# Minibinder changes against a Prevotella leucine-rich repeat protein

The target was a leucine-rich repeat domain-containing protein from Prevotella, possibly a single domain of it.

Target sequence: MIGCKYTFCRALTSVTIPNSVTTIKMQAFSACSALTSVTIPNSVTEIGDYAFSDCINITQISSEAVVPPICELKVFDGINKSKCKLIVPKNSLDAYKQADQWKDFL

Starting binder: NQEEEDEEAIEKFEFFVEVIDGQVLSEEELDEFAEEFVEQTVEFMRELRERNPELARRFRRLQDKMVEKLRRRMGDRFDRYEPLLQ

Backbone model:
Amino acid sequence: MIGCKYTFCRALTSVTIPNSVTTIKMQAFSACSALTSVTIPNSVTEIGDYAFSDCINITQISSEAVVPPICELKVFDGINKSKCKLIVPKNSLDAYKQADQWKDFL
Amino acid sequence: NQEEEDEEAIEKFEFFVEVIDGQVLSEEELDEFAEEFVEQTVEFMRELRERNPELARRFRRLQDKMVEKLRRRMGDRFDRYEPLLQ
Repeated sequence: MIGCKYTFCRALTSVTIPNSVTTIKMQAFSACSALTSVTIPNSVTEIGDYAFSDCINITQISSEAVVPPICELKVFDGINKSKCKLIVPKNSLDAYKQADQWKDFL
Repeated sequence: NQEEEDEEAIEKFEFFVEVIDGQVLSEEELDEFAEEFVEQTVEFMRELRERNPELARRFRRLQDKMVEKLRRRMGDRFDRYEPLLQ
């Protein structure tokens, strides 16, 4: 899949996804290189293909989801996971350590 | 391929229309976002009208929603973009 030439996000350094969102759409934040942090609410259950791919400067992902959202294809591809802190609910850590793609941060 | 790429761009834009009201943006960030929005959506609409009028009508509704949201936040500063959004 060739990345979308329309990004809409070069001004976004942080994003808080509203509680009305249950699915983060495919490529929603693909190549958002200014993005350094994102907050994912408990309402999100699914994250689409490449949603955060090539967010090369993300250093923090805060998930409020008690159950790790299902990550489709290559959601976090291109993120430097050794420099990105994953913050999850206190009692969810074991679930995130076992969840595909989420576990790569831990 | 082309239709799939067009639908992916529309879905990405639709997501930004959905979430923009919840974002805290400085005036500089908002100006930069609006400039990027206008530049990219004018070009995309020009291409889409030729190859897929049905998708163009769908995209126009989303473009109108974002314009409404940006005008609300920017006031008269948005007026310079109105002629470009045809």

All structures and binding changes came from a prediction model and its scoring of the interface, not from lab measurements.

## Phenylalanine 15 to methionine, glutamate 35 to aspartate

This binder mutant scored about level with the starting design, which remained the baseline. Met15 kept the ring's contacts with target Ile24, Lys25, Ala28 and Phe29, losing only Val21, so a flexible hydrophobic chain seemed an adequate substitute. Neither acid at position 35 made lasting contact.

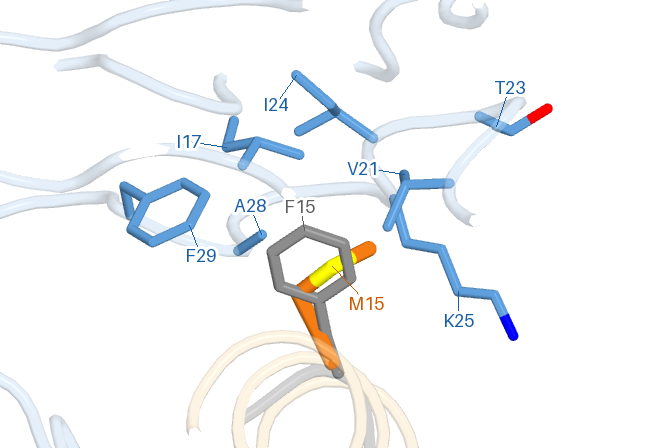
Phenylalanine 15 (gray) to methionine (orange), with target residues including Val21, Ile24 and Phe29 in blue. These views use one predicted model apiece and draw its polar contacts as dashes; some don't hold up in repeat predictions, and the text doesn't count them.

## Phenylalanine 16 to methionine, glycine 22 to histidine

Predicted binding was stronger, and both changes entered the baseline. Binder Phe16 had rested against target Phe8, Cys9, Leu12 and Phe29, whereas Met16 met only Leu12. His22 reached target Pro18, which glycine had not, and binder Lys12 gained a hydrogen bond to target Ser30. Either change could have supplied the benefit.

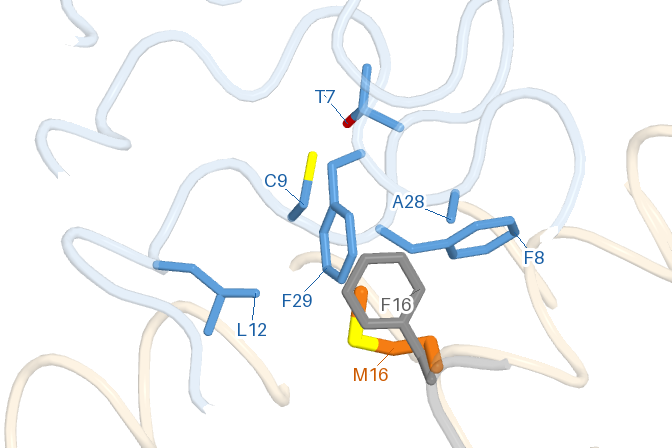
Phenylalanine 16 to methionine, near target Phe8, Cys9, Leu12 and Phe29.

## Lysine 12 to tyrosine, phenylalanine 44 to isoleucine

The mutant was far inferior by the score and was dropped. Binder Lys12 had hydrogen-bonded to target Ser30 and to the backbone of Tyr6, Thr7 and Ser30. Tyr12 bonded to the target's Phe8 backbone instead, while Ile44 preserved the contact with target Tyr6. A rigid phenol probably could not replace a flexible amine among backbone carbonyls.

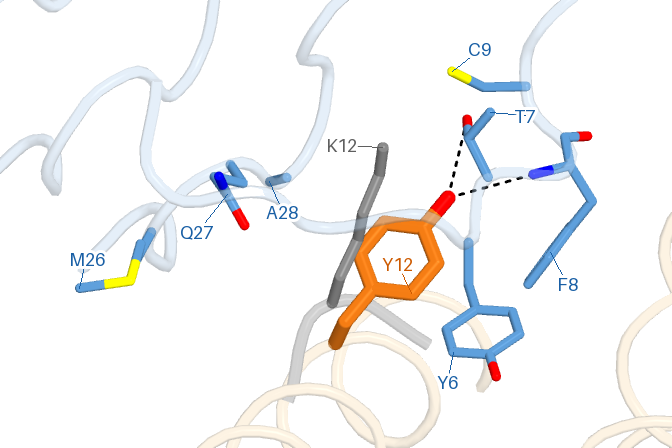
Lysine 12 to tyrosine, beside target Tyr6, Thr7, Phe8 and Ala28.

## Phenylalanine 13 to glutamate, leucine 25 to methionine

These changes underperformed the baseline in silico and were not kept. Binder Glu13 still lay against target Phe8, and Met25 in the binder's loop made fuller contact with target Leu12. Placing a charge against an aromatic ring may have cost more than the added packing returned.

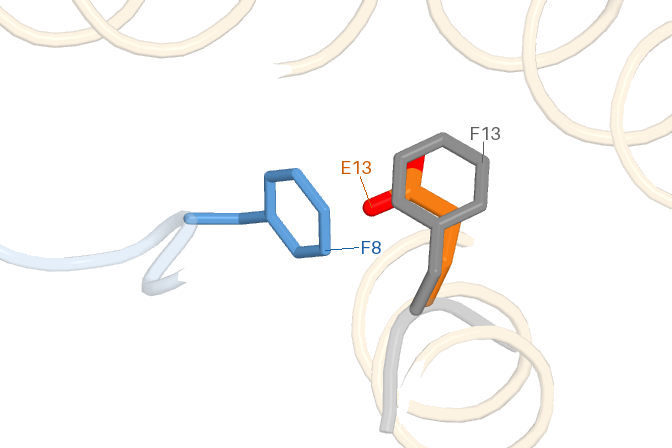
Phenylalanine 13 to glutamate, with target Phe8.

## Glutamine 23 to alanine, glutamate 39 to aspartate

Predicted binding was essentially unchanged, so the baseline stood. Binder Ala23 lost glutamine's hydrogen bond to the target's Thr16 backbone, but binder His22 and Val24 formed backbone bonds with target Thr16 and Ser14, possibly compensating. Asp39 gave up only a glancing contact with target Arg10.

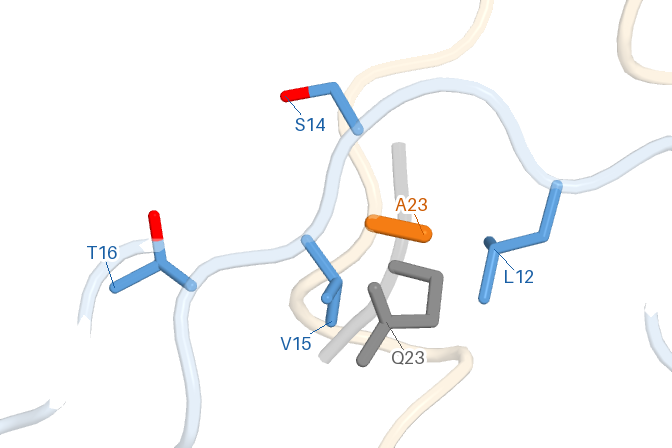
Glutamine 23 to alanine, alongside target Ser14, Val15 and Thr16.

## Glutamate 8 to aspartate, histidine 22 to asparagine

This mutant roughly matched the baseline by the score and did not replace it. The shorter binder Asp8 lost a hydrogen bond to target Gln27 and only grazed Met26. Asn22 stayed against target Pro18 and added a bond to the Thr16 backbone, so loss and gain may have cancelled.

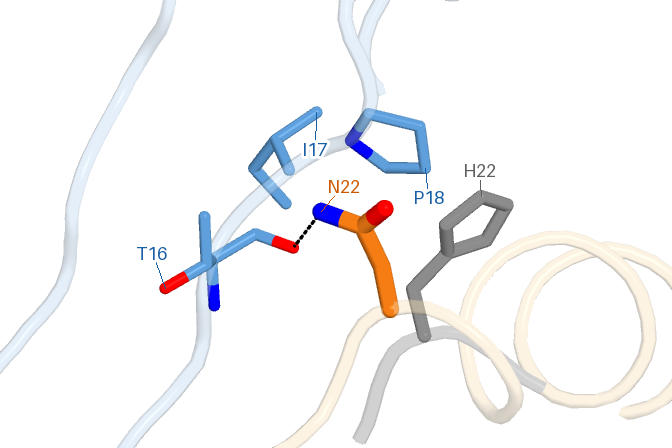
Histidine 22 to asparagine, near target Thr16, Ile17 and Pro18.

## Lysine 12 to valine, glutamate 32 to aspartate

The mutant was predicted to bind more weakly and was set aside. Binder Val12 touched target Tyr6 but made none of lysine's hydrogen bonds. Either acid at position 32 merely brushed target Ala11, leaving the missing amine as the likelier cause.

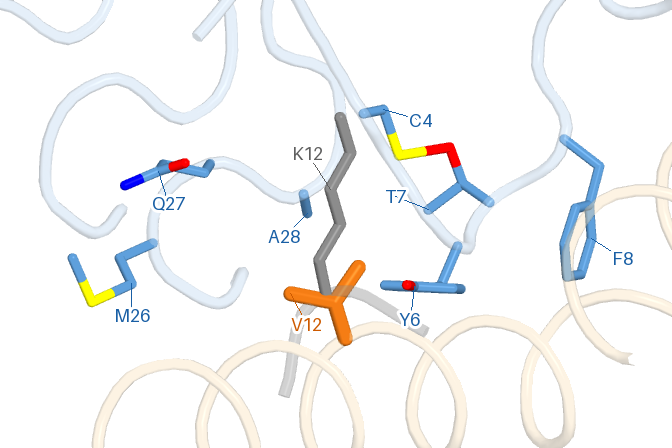
Lysine 12 to valine, among target Tyr6, Thr7, Gln27 and Ala28.

## Glutamate 8 to leucine, valine 19 to leucine

The pair outperformed the baseline in silico and was carried forward. Binder Leu8 traded the hydrogen bond to target Gln27 for packing across Ile2, Cys4, Met26 and Gln27. Leu19 kept valine's contact with target Pro18 and extended to Phe29. Both plausibly covered more nonpolar surface, though their contributions were not separated.

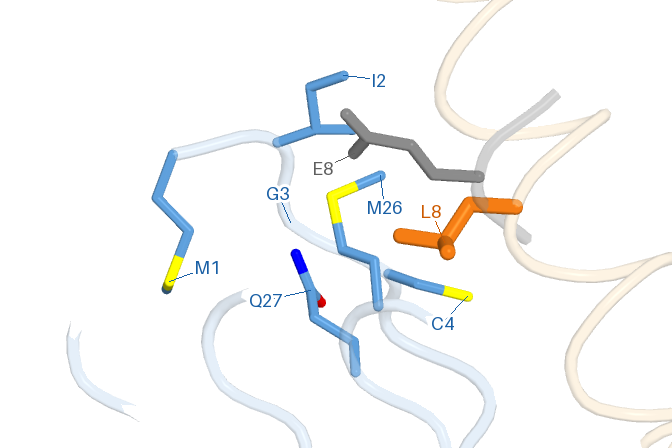
Glutamate 8 to leucine, with target Ile2, Cys4, Met26 and Gln27.

## Leucine 19 to asparagine, glutamate 47 to aspartate

Predicted binding was much weaker, and the baseline held. Polar Asn19 in the binder still touched target Pro18 but no longer reached Phe29. Asp47 lost both the salt bridge to target Lys5 and the hydrogen bond to Tyr6, although binder Glu43 took over the bridge.

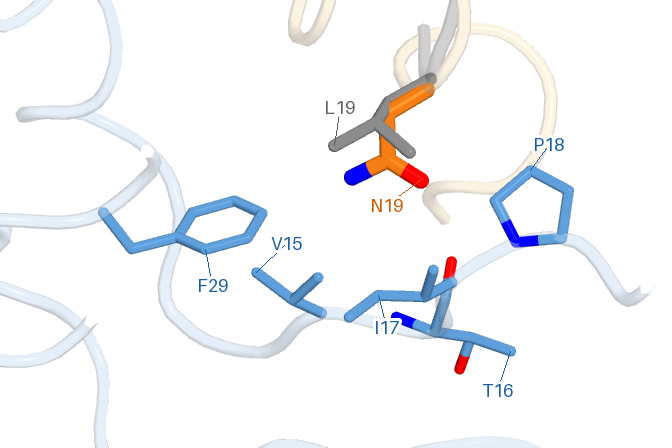
Leucine 19 to asparagine, near target Pro18 and Phe29.

## Lysine 12 to tyrosine, phenylalanine 59 to histidine

This mutant underperformed by a wide margin in silico and was discarded. Binder Tyr12 exchanged lysine's bonds to target Ser30 and the Tyr6 backbone for one to the Ala28 backbone. His59, on the binder's third helix, gained a hydrogen bond to target Tyr6. A large drop with two different partner changes pointed toward Tyr12 as the cause.

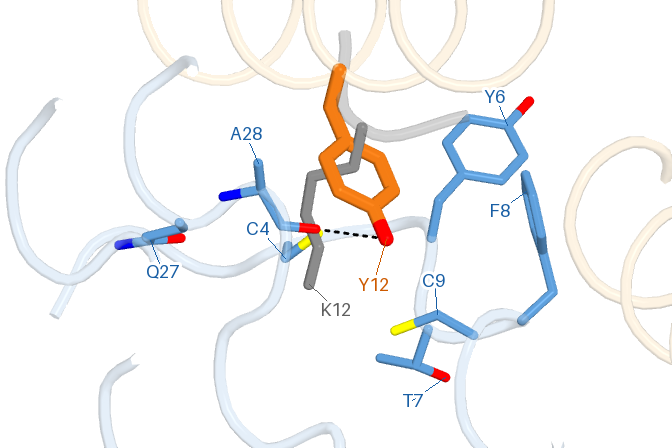
Lysine 12 to tyrosine, shown with target Tyr6, Gln27 and Ala28.

## Glutamate 36 to glutamine, glutamine 40 to alanine

By the score, the result was far inferior, and neither change was kept. Binder Gln36 retained hydrogen bonds to the target backbone at Cys9 and Arg10 but lost those to Thr7 and the Ala11 backbone. Ala40 lost the bonds to the target's Thr7 and Phe8 backbone. Together they probably dismantled much of the polar network holding this loop.

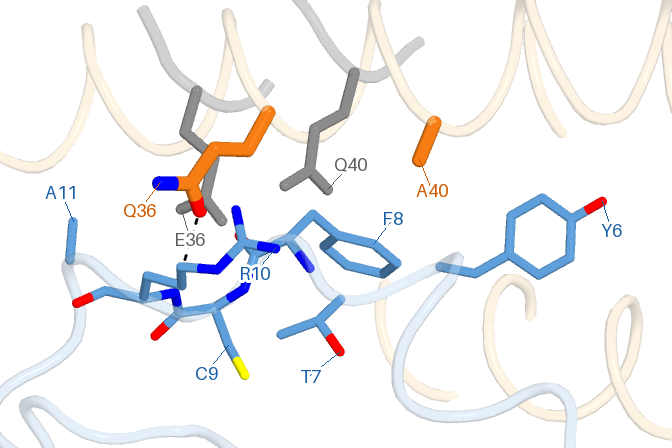
Glutamate 36 to glutamine and glutamine 40 to alanine, along target Tyr6 through Ala11.

## Leucine 8 to phenylalanine, glutamine 40 to aspartate

Weaker predicted binding left the baseline in place. The binder's new ring met the same target residues as leucine. Asp40 formed a salt bridge with target Arg10 but lost the bonds to the Thr7 and Phe8 backbone, perhaps because it was too short and lacked a donor. Binder Lys12 also lost its hydrogen bonds.

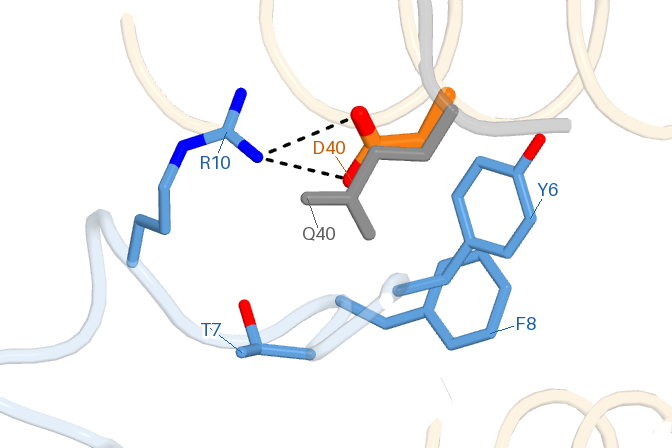
Glutamine 40 to aspartate, beside target Tyr6, Thr7, Phe8 and Arg10.

## Leucine 8 to phenylalanine, phenylalanine 15 to tryptophan

The mutant was inferior by the score and was not adopted. Binder Phe8 touched target Ile2, Cys4 and Gln27 but missed Met26. Trp15 met target Val21, Ala28 and Phe29, just as phenylalanine had. The extra bulk found no new partners and may have disturbed how the helix sat.

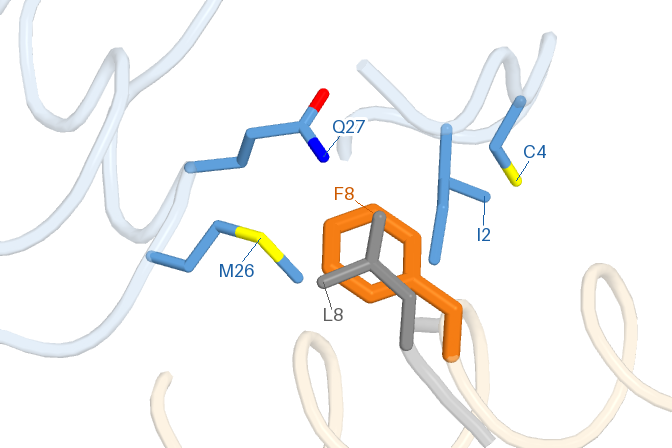
Leucine 8 to phenylalanine, near target Ile2, Cys4, Met26 and Gln27.

## Leucine 8 to tryptophan, glutamate 29 to arginine

With these changes the design was predicted to bind more weakly, so the baseline stayed. Of leucine's partners, binder Trp8 kept only target Met26, suggesting that the indole fitted poorly. Binder Arg29 lost glutamate's hydrogen bond to target Thr13, which could also have contributed.

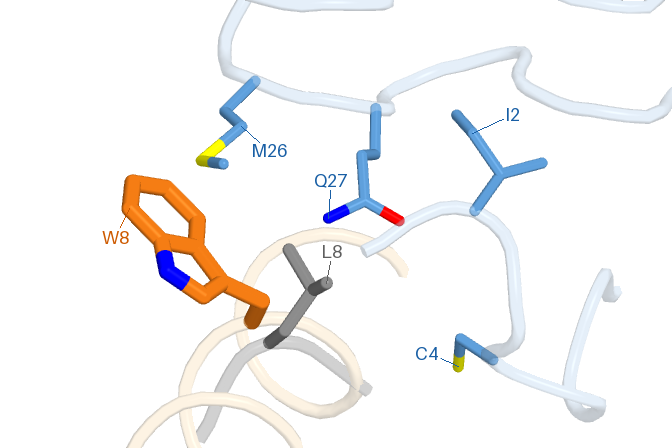
Leucine 8 to tryptophan, with target Ile2, Cys4, Met26 and Gln27.

## Phenylalanine 37 to methionine, threonine 41 to serine

This mutant was predicted to bind more tightly and became the baseline. Binder Met37 gained a faint contact with target Phe8, while Ser41 touched that ring less than threonine had. Elsewhere, binder Lys12 regained target Thr7 and binder Leu8 lost target Cys4. These small shifts did not explain the improvement.

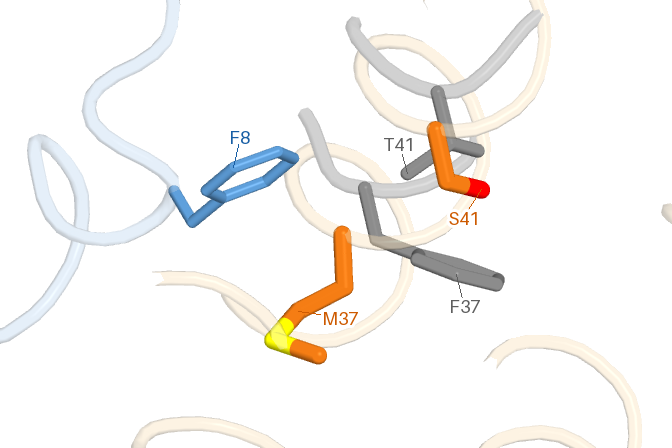
Threonine 41 to serine and phenylalanine 37 to methionine, near target Phe8.

## Glutamate 11 to aspartate, glutamate 47 to aspartate

The score hardly moved, and the baseline was retained. Binder Asp11 lost a marginal contact with target Lys25. Asp47 still hydrogen-bonded to target Tyr6, while the salt bridge with target Lys5 again passed to binder Glu43. This tolerance suggested that Asn19 had driven the earlier large drop, although the baselines differed.

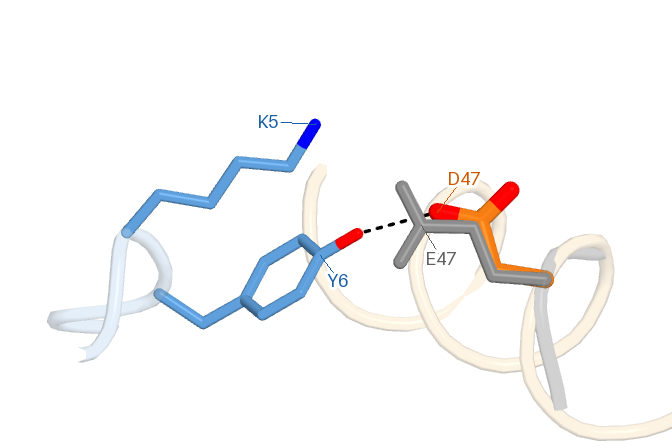
Glutamate 47 to aspartate, beside target Lys5 and Tyr6.

## Glutamine 40 to glutamate, phenylalanine 44 to methionine

The combination underperformed in silico and was left out. Binder Glu40 kept the bonds to the target's Thr7 and Phe8 backbone and added a salt bridge with Arg10, while Met44 still lay against target Tyr6 and gained a backbone hydrogen bond. The contacts offered no clear cause, though burying a charge or removing an aromatic ring might have been costly.

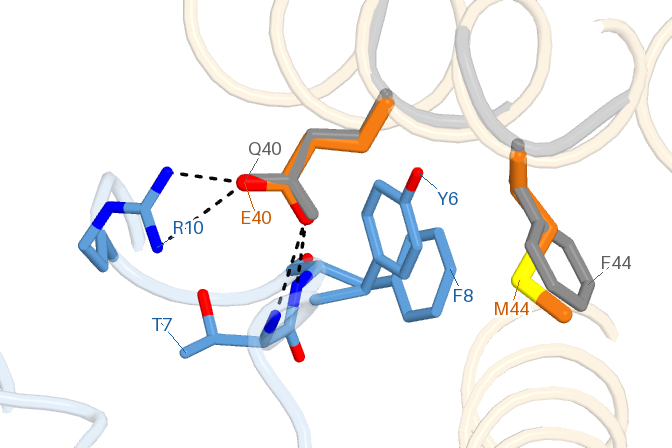
Glutamine 40 to glutamate and phenylalanine 44 to methionine, with target Tyr6, Thr7, Phe8 and Arg10.

## The final design and what the predictions favored

The best design combined phenylalanine 16 to methionine, glycine 22 to histidine, glutamate 8 to leucine, valine 19 to leucine, phenylalanine 37 to methionine and threonine 41 to serine. It was far superior to the start by the score, and its interface was modelled with confidence.

Final binder: NQEEEDELAIEKFEFMVELIDHQVLSEEELDEFAEEMVEQSVEFMRELRERNPELARRFRRLQDKMVEKLRRRMGDRFDRYEPLLQ

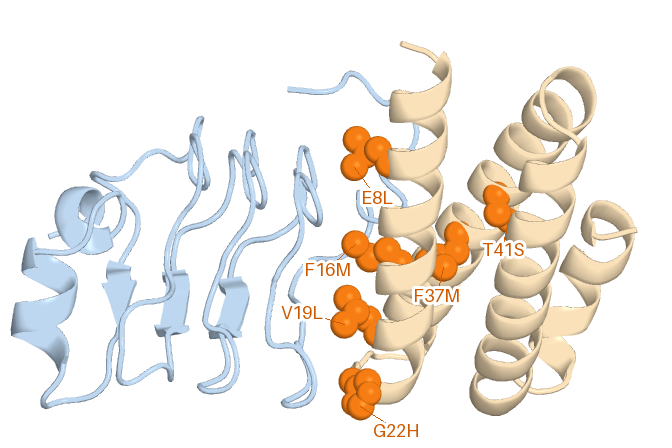
The whole final complex, with the target pale blue, the binder pale orange and side chains that differ from the start as orange spheres.

Because every change came paired with another, the preferences at single positions were inferences. On the binder's first helix, the predictions favored moderately sized hydrophobic side chains: Leu8 against target Ile2 and Gln27, Phe13 against target Phe8, and Phe15, Met16 and Leu19 around target Phe29. Binder His22 joined Leu19 at target Pro18, and Lys12 supplied a long, flexible hydrogen-bond donor for target Ser30.

On the second helix, they favored an acid at position 36 and a neutral amide at 40, both long enough to bond to the target backbone from Thr7 to Ala11. Binder Phe44 and Glu47 met target Tyr6, with an acid at 47 or 43 pairing with target Lys5. Binder Met37 and Ser41 were favored together for no evident reason.

Predicted binding fell furthest in mutants with tyrosine at binder position 12, asparagine at 19, or glutamine at 36 together with alanine at 40. The predictions also argued against valine at 12, aromatic rings at 8, glutamate at 13 and acids at 40, even when those acids gained a salt bridge to target Arg10.